# Side-chain edits in a minibinder against a Neptuniibacter Ig-like domain

A methionine set between a proline and a phenylalanine, in a strikingly nonpolar loop, is the most distinctive residue of the site considered here. The target is the cytochrome c-type biogenesis protein H Ig-like domain-containing protein from Neptuniibacter caesariensis, possibly represented by just one domain.

Target sequence: MVTNVSIAEEQSSPVFQIGVTISNKLPTERFSQNWPVHVYLTSPGSKIPLSSKTTRLDQLPFKTTLTEKDNVLPMFTLKGHKELVLVVKISSSGDPHKTGSEDYRQVSPAFEISPNDKTSLSMTLSEQ

Starting sequence of the 82-residue helical minibinder: SEEEERERYLREMREFERKVEELAKSNMSYDELLAKVERLVLEFLEKLAKAGNDDNDLMVLHFAHFIAREIERFKRRLRRRQ

Computed backbone of the complex, before any changes:
Amino acid sequence: MVTNVSIAEEQSSPVFQIGVTISNKLPTERFSQNWPVHVYLTSPGSKIPLSSKTTRLDQLPFKTTLTEKDNVLPMFTLKGHKELVLVVKISSSGDPHKTGSEDYRQVSPAFEISPNDKTSLSMTLSEQ
Amino acid sequence: SEEEERERYLREMREFERKVEELAKSNMSYDELLAKVERLVLEFLEKLAKAGNDDNDLMVLHFAHFIAREIERFKRRLRRRQ
Repeated sequence: MVTNVSIAEEQSSPVFQIGVTISNKLPTERFSQNWPVHVYLTSPGSKIPLSSKTTRLDQLPFKTTLTEKDNVLPMFTLKGHKELVLVVKISSSGDPHKTGSEDYRQVSPAFEISPNDKTSLSMTLSEQ
Repeated sequence: SEEEERERYLREMREFERKVEELAKSNMSYDELLAKVERLVLEFLEKLAKAGNDDNDLMVLHFAHFIAREIERFKRRLRRRQ
């Protein structure tokens, strides 16, 4: 009986554990509590959302996991990227043709990903 | 201006819808049709992302989510026709 001793390569999808909180320095009085909060991953400098989830402002702090199951479209894969950024946007409107002056957007520094490790990300929304 | 940008997005959306309707009338298989629709989606999203100002990422996100829902409705329609 021949035993094949080879290094098993486990190919797995990247996993991102994400936490989003709001700083008490962010003046939330001008936001509505039911406004959408979009949480998504993209490559640096890109506006194409790869993996995304949406919540509401009144549901923060928000903890979630983004994986390939959360891709906006199947071809928007998280695989093959060396670096990503996390984007969080609070939107004043559901109208896709309007960018409101009261919208809030924050982008993380670029981070490297490892296909075999979980990546944990935290973002505190603040006005600074 | 915002009005000019909105009109451009509306034209792009109408053009996209027209092209999808043309594909829907074709004799292509389900897999071929889906692949062409996905490529068309990517082309329009990239065009939208390049043409807008720096803060139009919400528009791109909304369009992508809308299209993802329409693709799922489209898939269900094709399955029912078997």

All structures and binding effects described here are computed, not measured. Each variant is built on and compared with the template, the best design up to that point. Residues belong to the binder unless marked as the target's.

## 1. S26→T and N53→D

Both edits fall in loops of the starting design, which cannot be placed reliably on the target, so the old contacts are unknown. The pair is predicted to improve binding and becomes the template. D53 forms a backbone hydrogen bond with target K47, while T26 makes no lasting contact. A negative charge near the lysine may help seat the loop, although neither edit is tested alone.

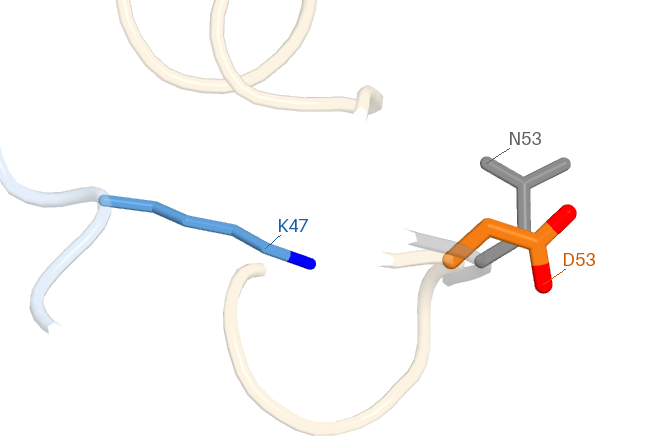
N53→D beside target K47, with the old side chain in gray, the new one in orange and the target residue in blue. These views use one predicted model apiece and draw its polar contacts as dashes; some don't hold up in repeat predictions, and the text doesn't count them.

## 2. E38→K

E38, in helix 2, rests against target M75. Reversing its charge is predicted to improve binding, and K38 is carried forward. The lysine reaches both M75 and F76 of the target. V41 shifts from target M75 to target F76, L45 meets target I48 and A64 meets target P49, while L58 and M59 loosen from target K89 and P96, respectively. Lysine's long hydrocarbon stem probably suits the nonpolar loop while leaving its charge in water.

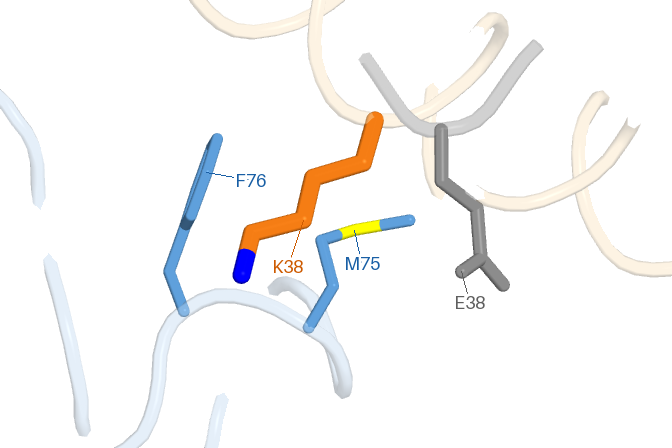
E38→K with target M75 and F76.

## 3. E2→W

E2, at the start of helix 1, only grazes target K98 and T99. With tryptophan here, predicted binding is essentially unchanged, and the template stays. W2 lies against target H97 and K98, and D57 gains packing with target R105. The ring may be too exposed at this edge of the interface for its contacts to matter.

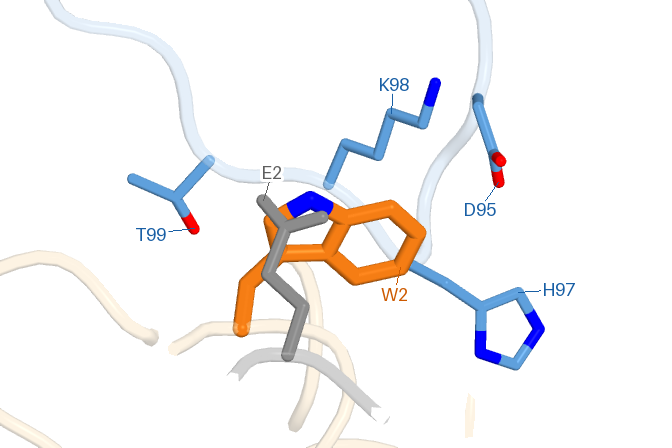
E2→W with target D95, H97, K98 and T99.

## 4. K38→E, H62→S and H65→R

K38 covers target M75 and F76, while in helix 3, H62 lies against target P96 and H65 against target V72. The three edits are predicted to impair binding and are dropped. E38 keeps only target M75, S62 still meets target P96, and R65 hydrogen-bonds to target S52. V41 slips back from target F76 to M75, L45 loses target I48, and L61 loses target H38. Undoing variant 2 probably accounts for part of the decline, leaving the histidines' share uncertain.

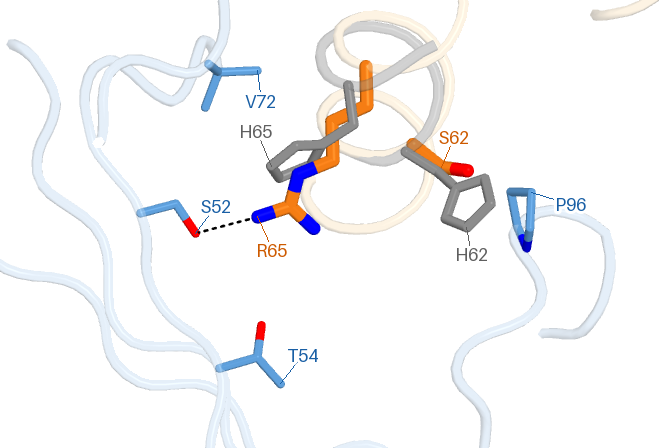
H65→R and H62→S with target S52, T54, V72 and P96.

## 5. D54→L and D57→A

Loop residue D54 brushes target K47. D57, in helix 3, lies against that same lysine, hydrogen-bonds to target Y40 and forms salt bridges with target K89 and R105. Replacing both aspartates is predicted to impair binding severely, so the template is retained. The binder no longer has a dependable placement. Loss of the D57 carboxylate from this basic patch is the likeliest cause, though the leucine may contribute.

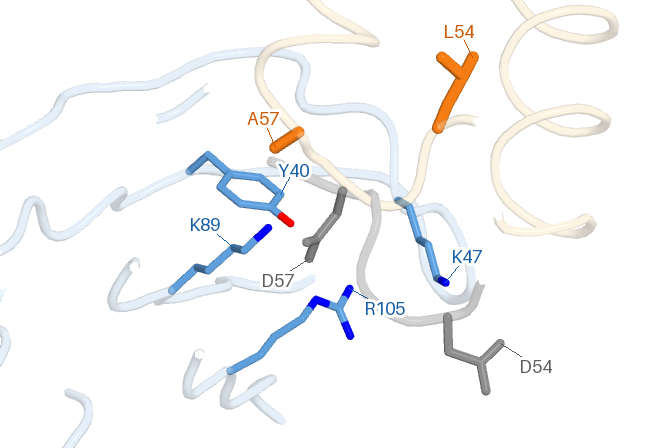
D57→A and D54→L with target Y40, K47, K89 and R105.

## 6. E2→I, R6→L and H65→N

E2 skims target K98 and T99, R6 in helix 1 leans on target H97, and H65 meets target V72. This combination is predicted to impair binding and is set aside. I2 only grazes target T99, L6 has no stable partner, and N65 keeps marginal contact with target V72. V41 loses target F76 and I67 loses target L73, while D57 and L58 gain packing with target R105 and K89, respectively. Thinner coverage of the target's loops may outweigh those gains.

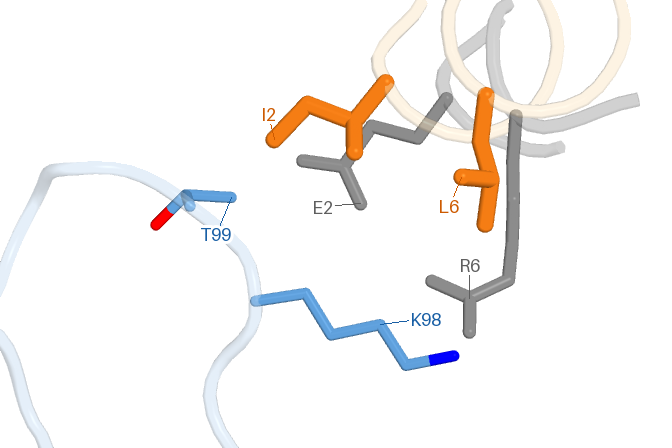
E2→I and R6→L with target K98 and T99, the old binder superimposed on the new pose.

## 7. Y9→F and I71→Q

Y9 in helix 1 contacts target H97, and I71 in helix 3 contacts target M75. The variant is predicted to impair binding greatly, and neither edit is kept. No reliable complex emerges. Glutamine's amide may be a poor partner for the methionine, or the tyrosine hydroxyl may matter, but the two effects cannot be separated.

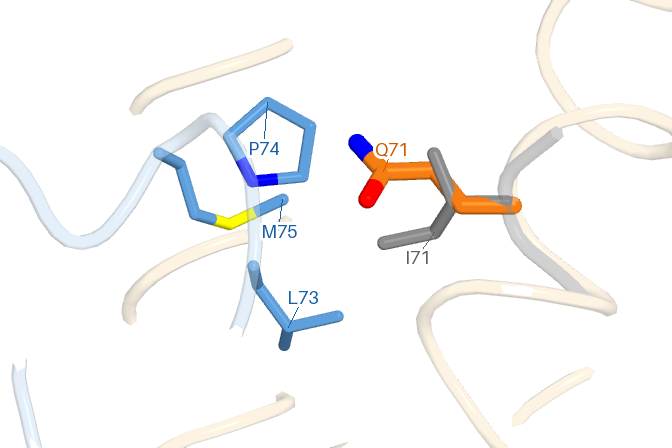
I71→Q with target L73, P74 and M75.

## 8. D53→T, M59→F and H62→F

D53 makes its backbone hydrogen bond with target K47, while target P96 is touched lightly by M59 of helix 3 and more fully by H62. Together the edits are predicted to impair binding sharply, leaving the template in place. The binder's position becomes uncertain. Two phenyl rings may crowd the proline, and threonine removes a charge near the lysine.

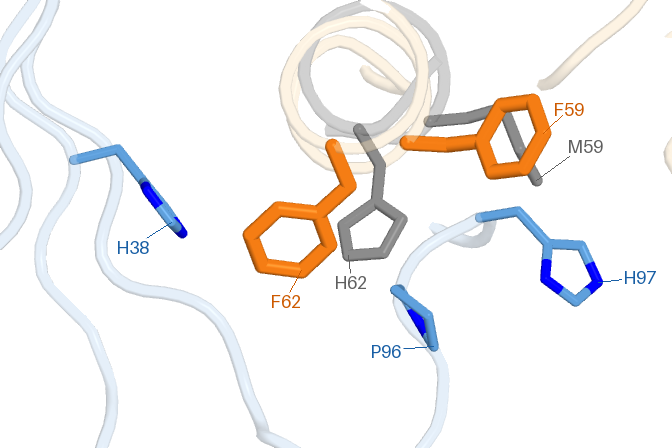
H62→F and M59→F with target H38, P96 and H97.

## 9. K38→L and D54→N

K38 lies across target M75 and F76, and D54 has slight contact with target K47. These edits are predicted to impair binding heavily and are discarded. Without a trustworthy pose, contacts cannot explain the result. Leucine would seem to suit the nonpolar loop, so either lysine's reach and charged tip or the charge of D54 may matter more than the contacts suggest.

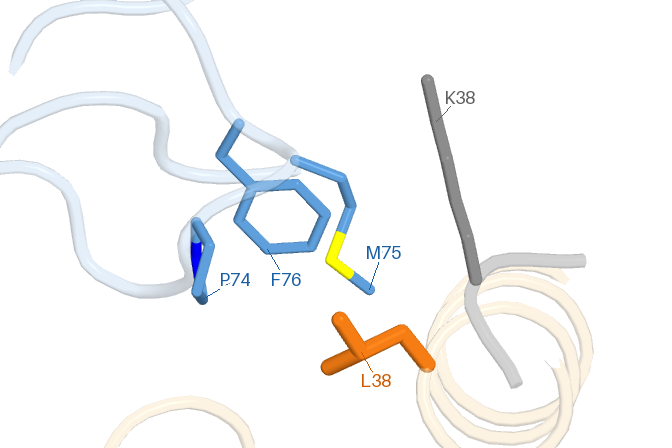
K38→L with target P74, M75 and F76.

## 10. D55→N and L58→G

Loop residue D55 forms a backbone hydrogen bond with target K89, and L58 in helix 3 sits against target H38 and P96. The double edit is predicted to improve binding, giving a new template. N55 merely skims target T99, as G58 does target K89. L34 and V37 now reach target M75 and I71 reaches target P74, although A49 leaves target K47 and D57 loses its hydrogen bond to target Y40. Removing the leucine's bulk may let the helices settle toward the nonpolar loop, but N55 could also play a part.

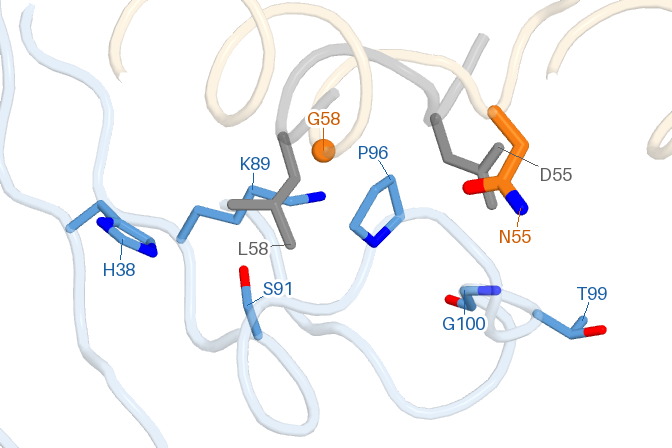
L58→G and D55→N with target H38, K89, S91, P96, T99 and G100.

## 11. R14→N and D57→I

R14 in helix 1 just reaches target H97, while D57 lies against target R105 and forms a salt bridge with it. Changing both is predicted to impair binding drastically, and the template stands. No convincing bound arrangement remains. Isoleucine cannot pair with arginine's charge, so suspicion falls on position 57, as in variant 5.

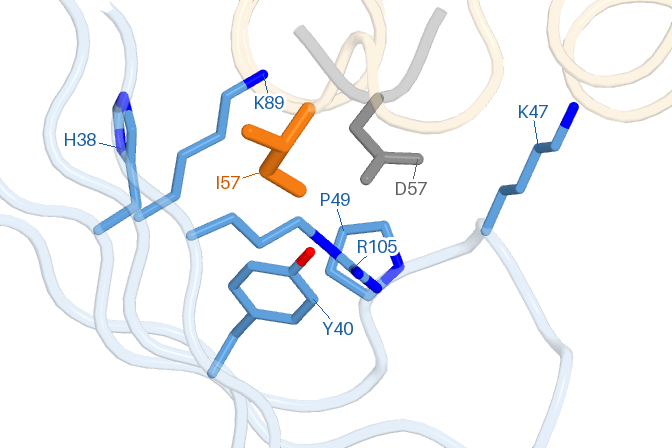
D57→I with target H38, Y40, K47, P49, K89 and R105.

## 12. L42→E

L42, in helix 2, rests on target F76. Glutamate is predicted to leave binding about the same, and the template does not change. E42 has no persistent target contact. The leucine's contribution appears dispensable, perhaps because K38 and V41 already cover the ring.

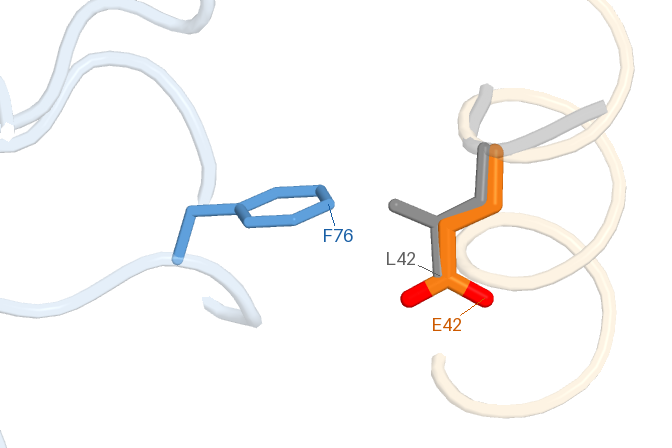
L42→E with target F76.

## 13. V41→A and H62→N

V41 in helix 2 abuts target F76, and H62 abuts target P96. Shortening both is predicted to impair binding strongly, so the edits are dropped. A41 only brushes target M75, while N62 stays on the proline. L45 takes up target F76, and A49 gains packing and a backbone hydrogen bond with target K47. However, L34 loses target P74 and M75, and V37 also leaves the methionine. A poorer fit of helix 2 on the nonpolar loop is a plausible cause, and either edit could produce it.

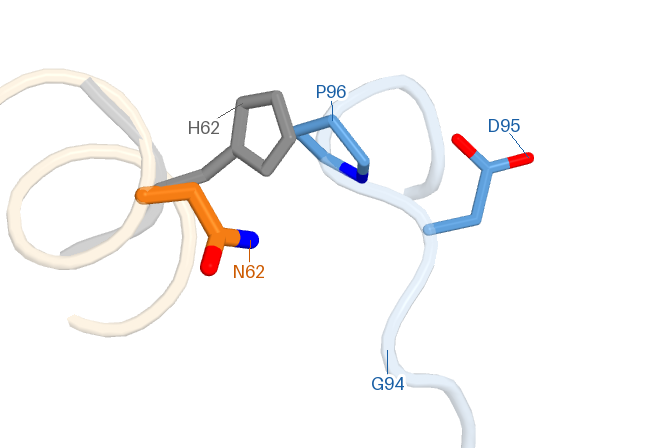
H62→N with target G94, D95 and P96.

## 14. L10→N and D57→E

L10 in helix 1 lies against target H97, and D57 pairs with target R105. This variant is predicted to impair binding severely and is not retained. It has no well-defined position on the target. Glutamate preserves the charge, which suggests that side-chain length matters at position 57, that position 10 needs a nonpolar residue, or both.

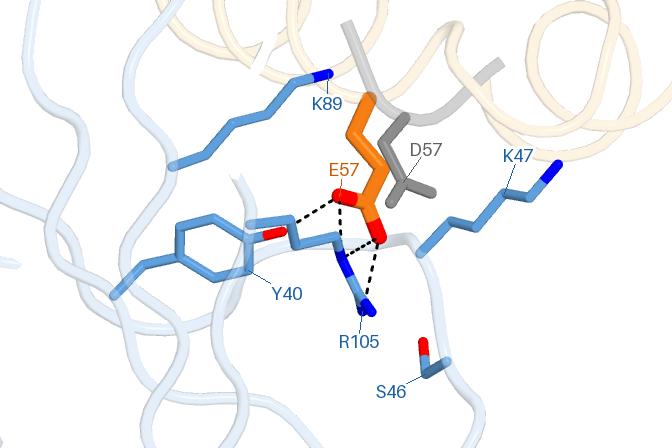
D57→E with target Y40, S46, K47, K89 and R105.

## 15. L10→I, L42→E and I67→V

L10 contacts target H97, L42 contacts target F76, and I67 in helix 3 contacts target L73. The set is predicted to improve binding, and all three edits enter the template. I10 and V67 keep the same partners, E42 only grazes target F76, and L34 loses target M75. These contacts do not explain the gain. Since L42→E alone is neutral, a subtler fit at position 10 or 67 may be involved.

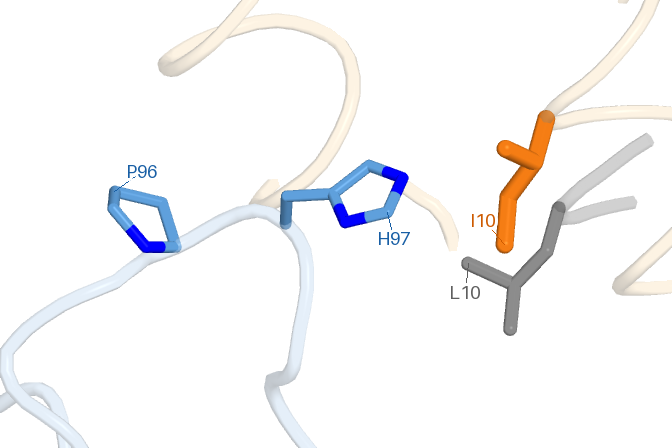
L10→I with target P96 and H97.

## 16. M59→L and H65→A

M59 has no consistent target contact in this template, whereas H65 leans on target V72. The edits are predicted to impair binding greatly and are left out. L59 reaches target H97 and E42 settles against target F76, but neither A65 nor A68 holds target V72. Uncovering that valine probably costs more than the new contacts return.

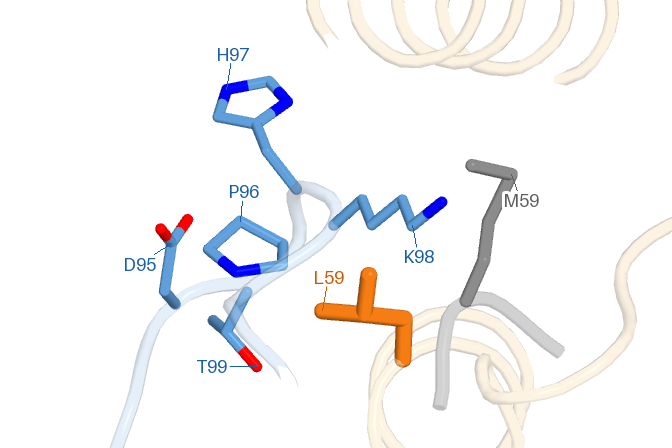
M59→L with target D95, P96, H97, K98 and T99.

## 17. D31→Y, D53→Q and A68→L

D31 in helix 2 has no regular target partner, D53 makes a backbone hydrogen bond with target K47, and A68 in helix 3 fits against target V72. Combined, the edits are predicted to impair binding by a wide margin, and the template is kept. Y31 remains unengaged, Q53 only brushes target K47, and L68 skims target V72 and L73. A64 gains target L73, but H65 loses target V72. Leucine may be too bulky for this close approach, and the lost hydrogen bond may add to the cost.

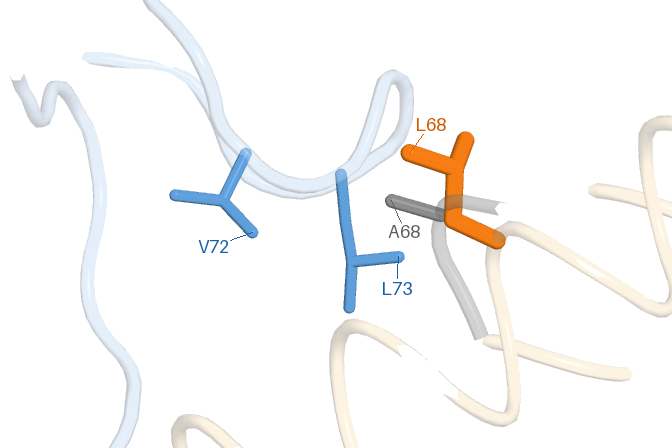
A68→L with target V72 and L73.

## What the predictions favor

The best design overall is variant 15, which carries L10→I, S26→T, E38→K, L42→E, N53→D, D55→N, L58→G and I67→V. Its interface is modelled with confidence, and it is predicted to bind far better than the start.

Final sequence: SEEEERERYIREMREFERKVEELAKTNMSYDELLAKVKRLVEEFLEKLAKAGDDNNDGMVLHFAHFVAREIERFKRRLRRRQ

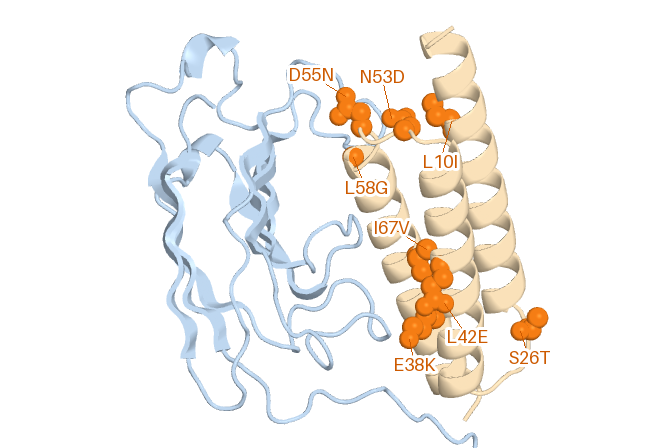
The final complex, with the target in pale blue, the binder in pale orange and side chains that differ from the start as orange spheres.

At the target's basic patch, the predictions favor short acidic side chains. D57 forms salt bridges with target K89 and R105, while D53, D54 and N56 hydrogen-bond to target K47, the first two through backbone bonds. Alongside, nonpolar V60, L61 and A64 together cover target H38, Y40 and K47 to P49.

The target's nonpolar loop, V72 to F76, is best matched by the aliphatic side chains of L34, V37, V41, V67 and I71, a small A68, the ring of H65 and the stem of K38. Lysine in place of glutamate at position 38 is the only predicted gain traced to a single edit. At the target's P96 and H97 loop, the predictions favor H62 and a nonpolar residue at position 10, with glycine accepted at 58. Positions 2 and 42 appear tolerant.

The predictions argue against replacing D57, even with glutamate, exchanging H62 or H65, shrinking V41, enlarging A68, or putting polar residues at 10 and 71. Each of these cautions rests on variants with several edits, so those that recur, at positions 57, 62 and 65, are the best supported.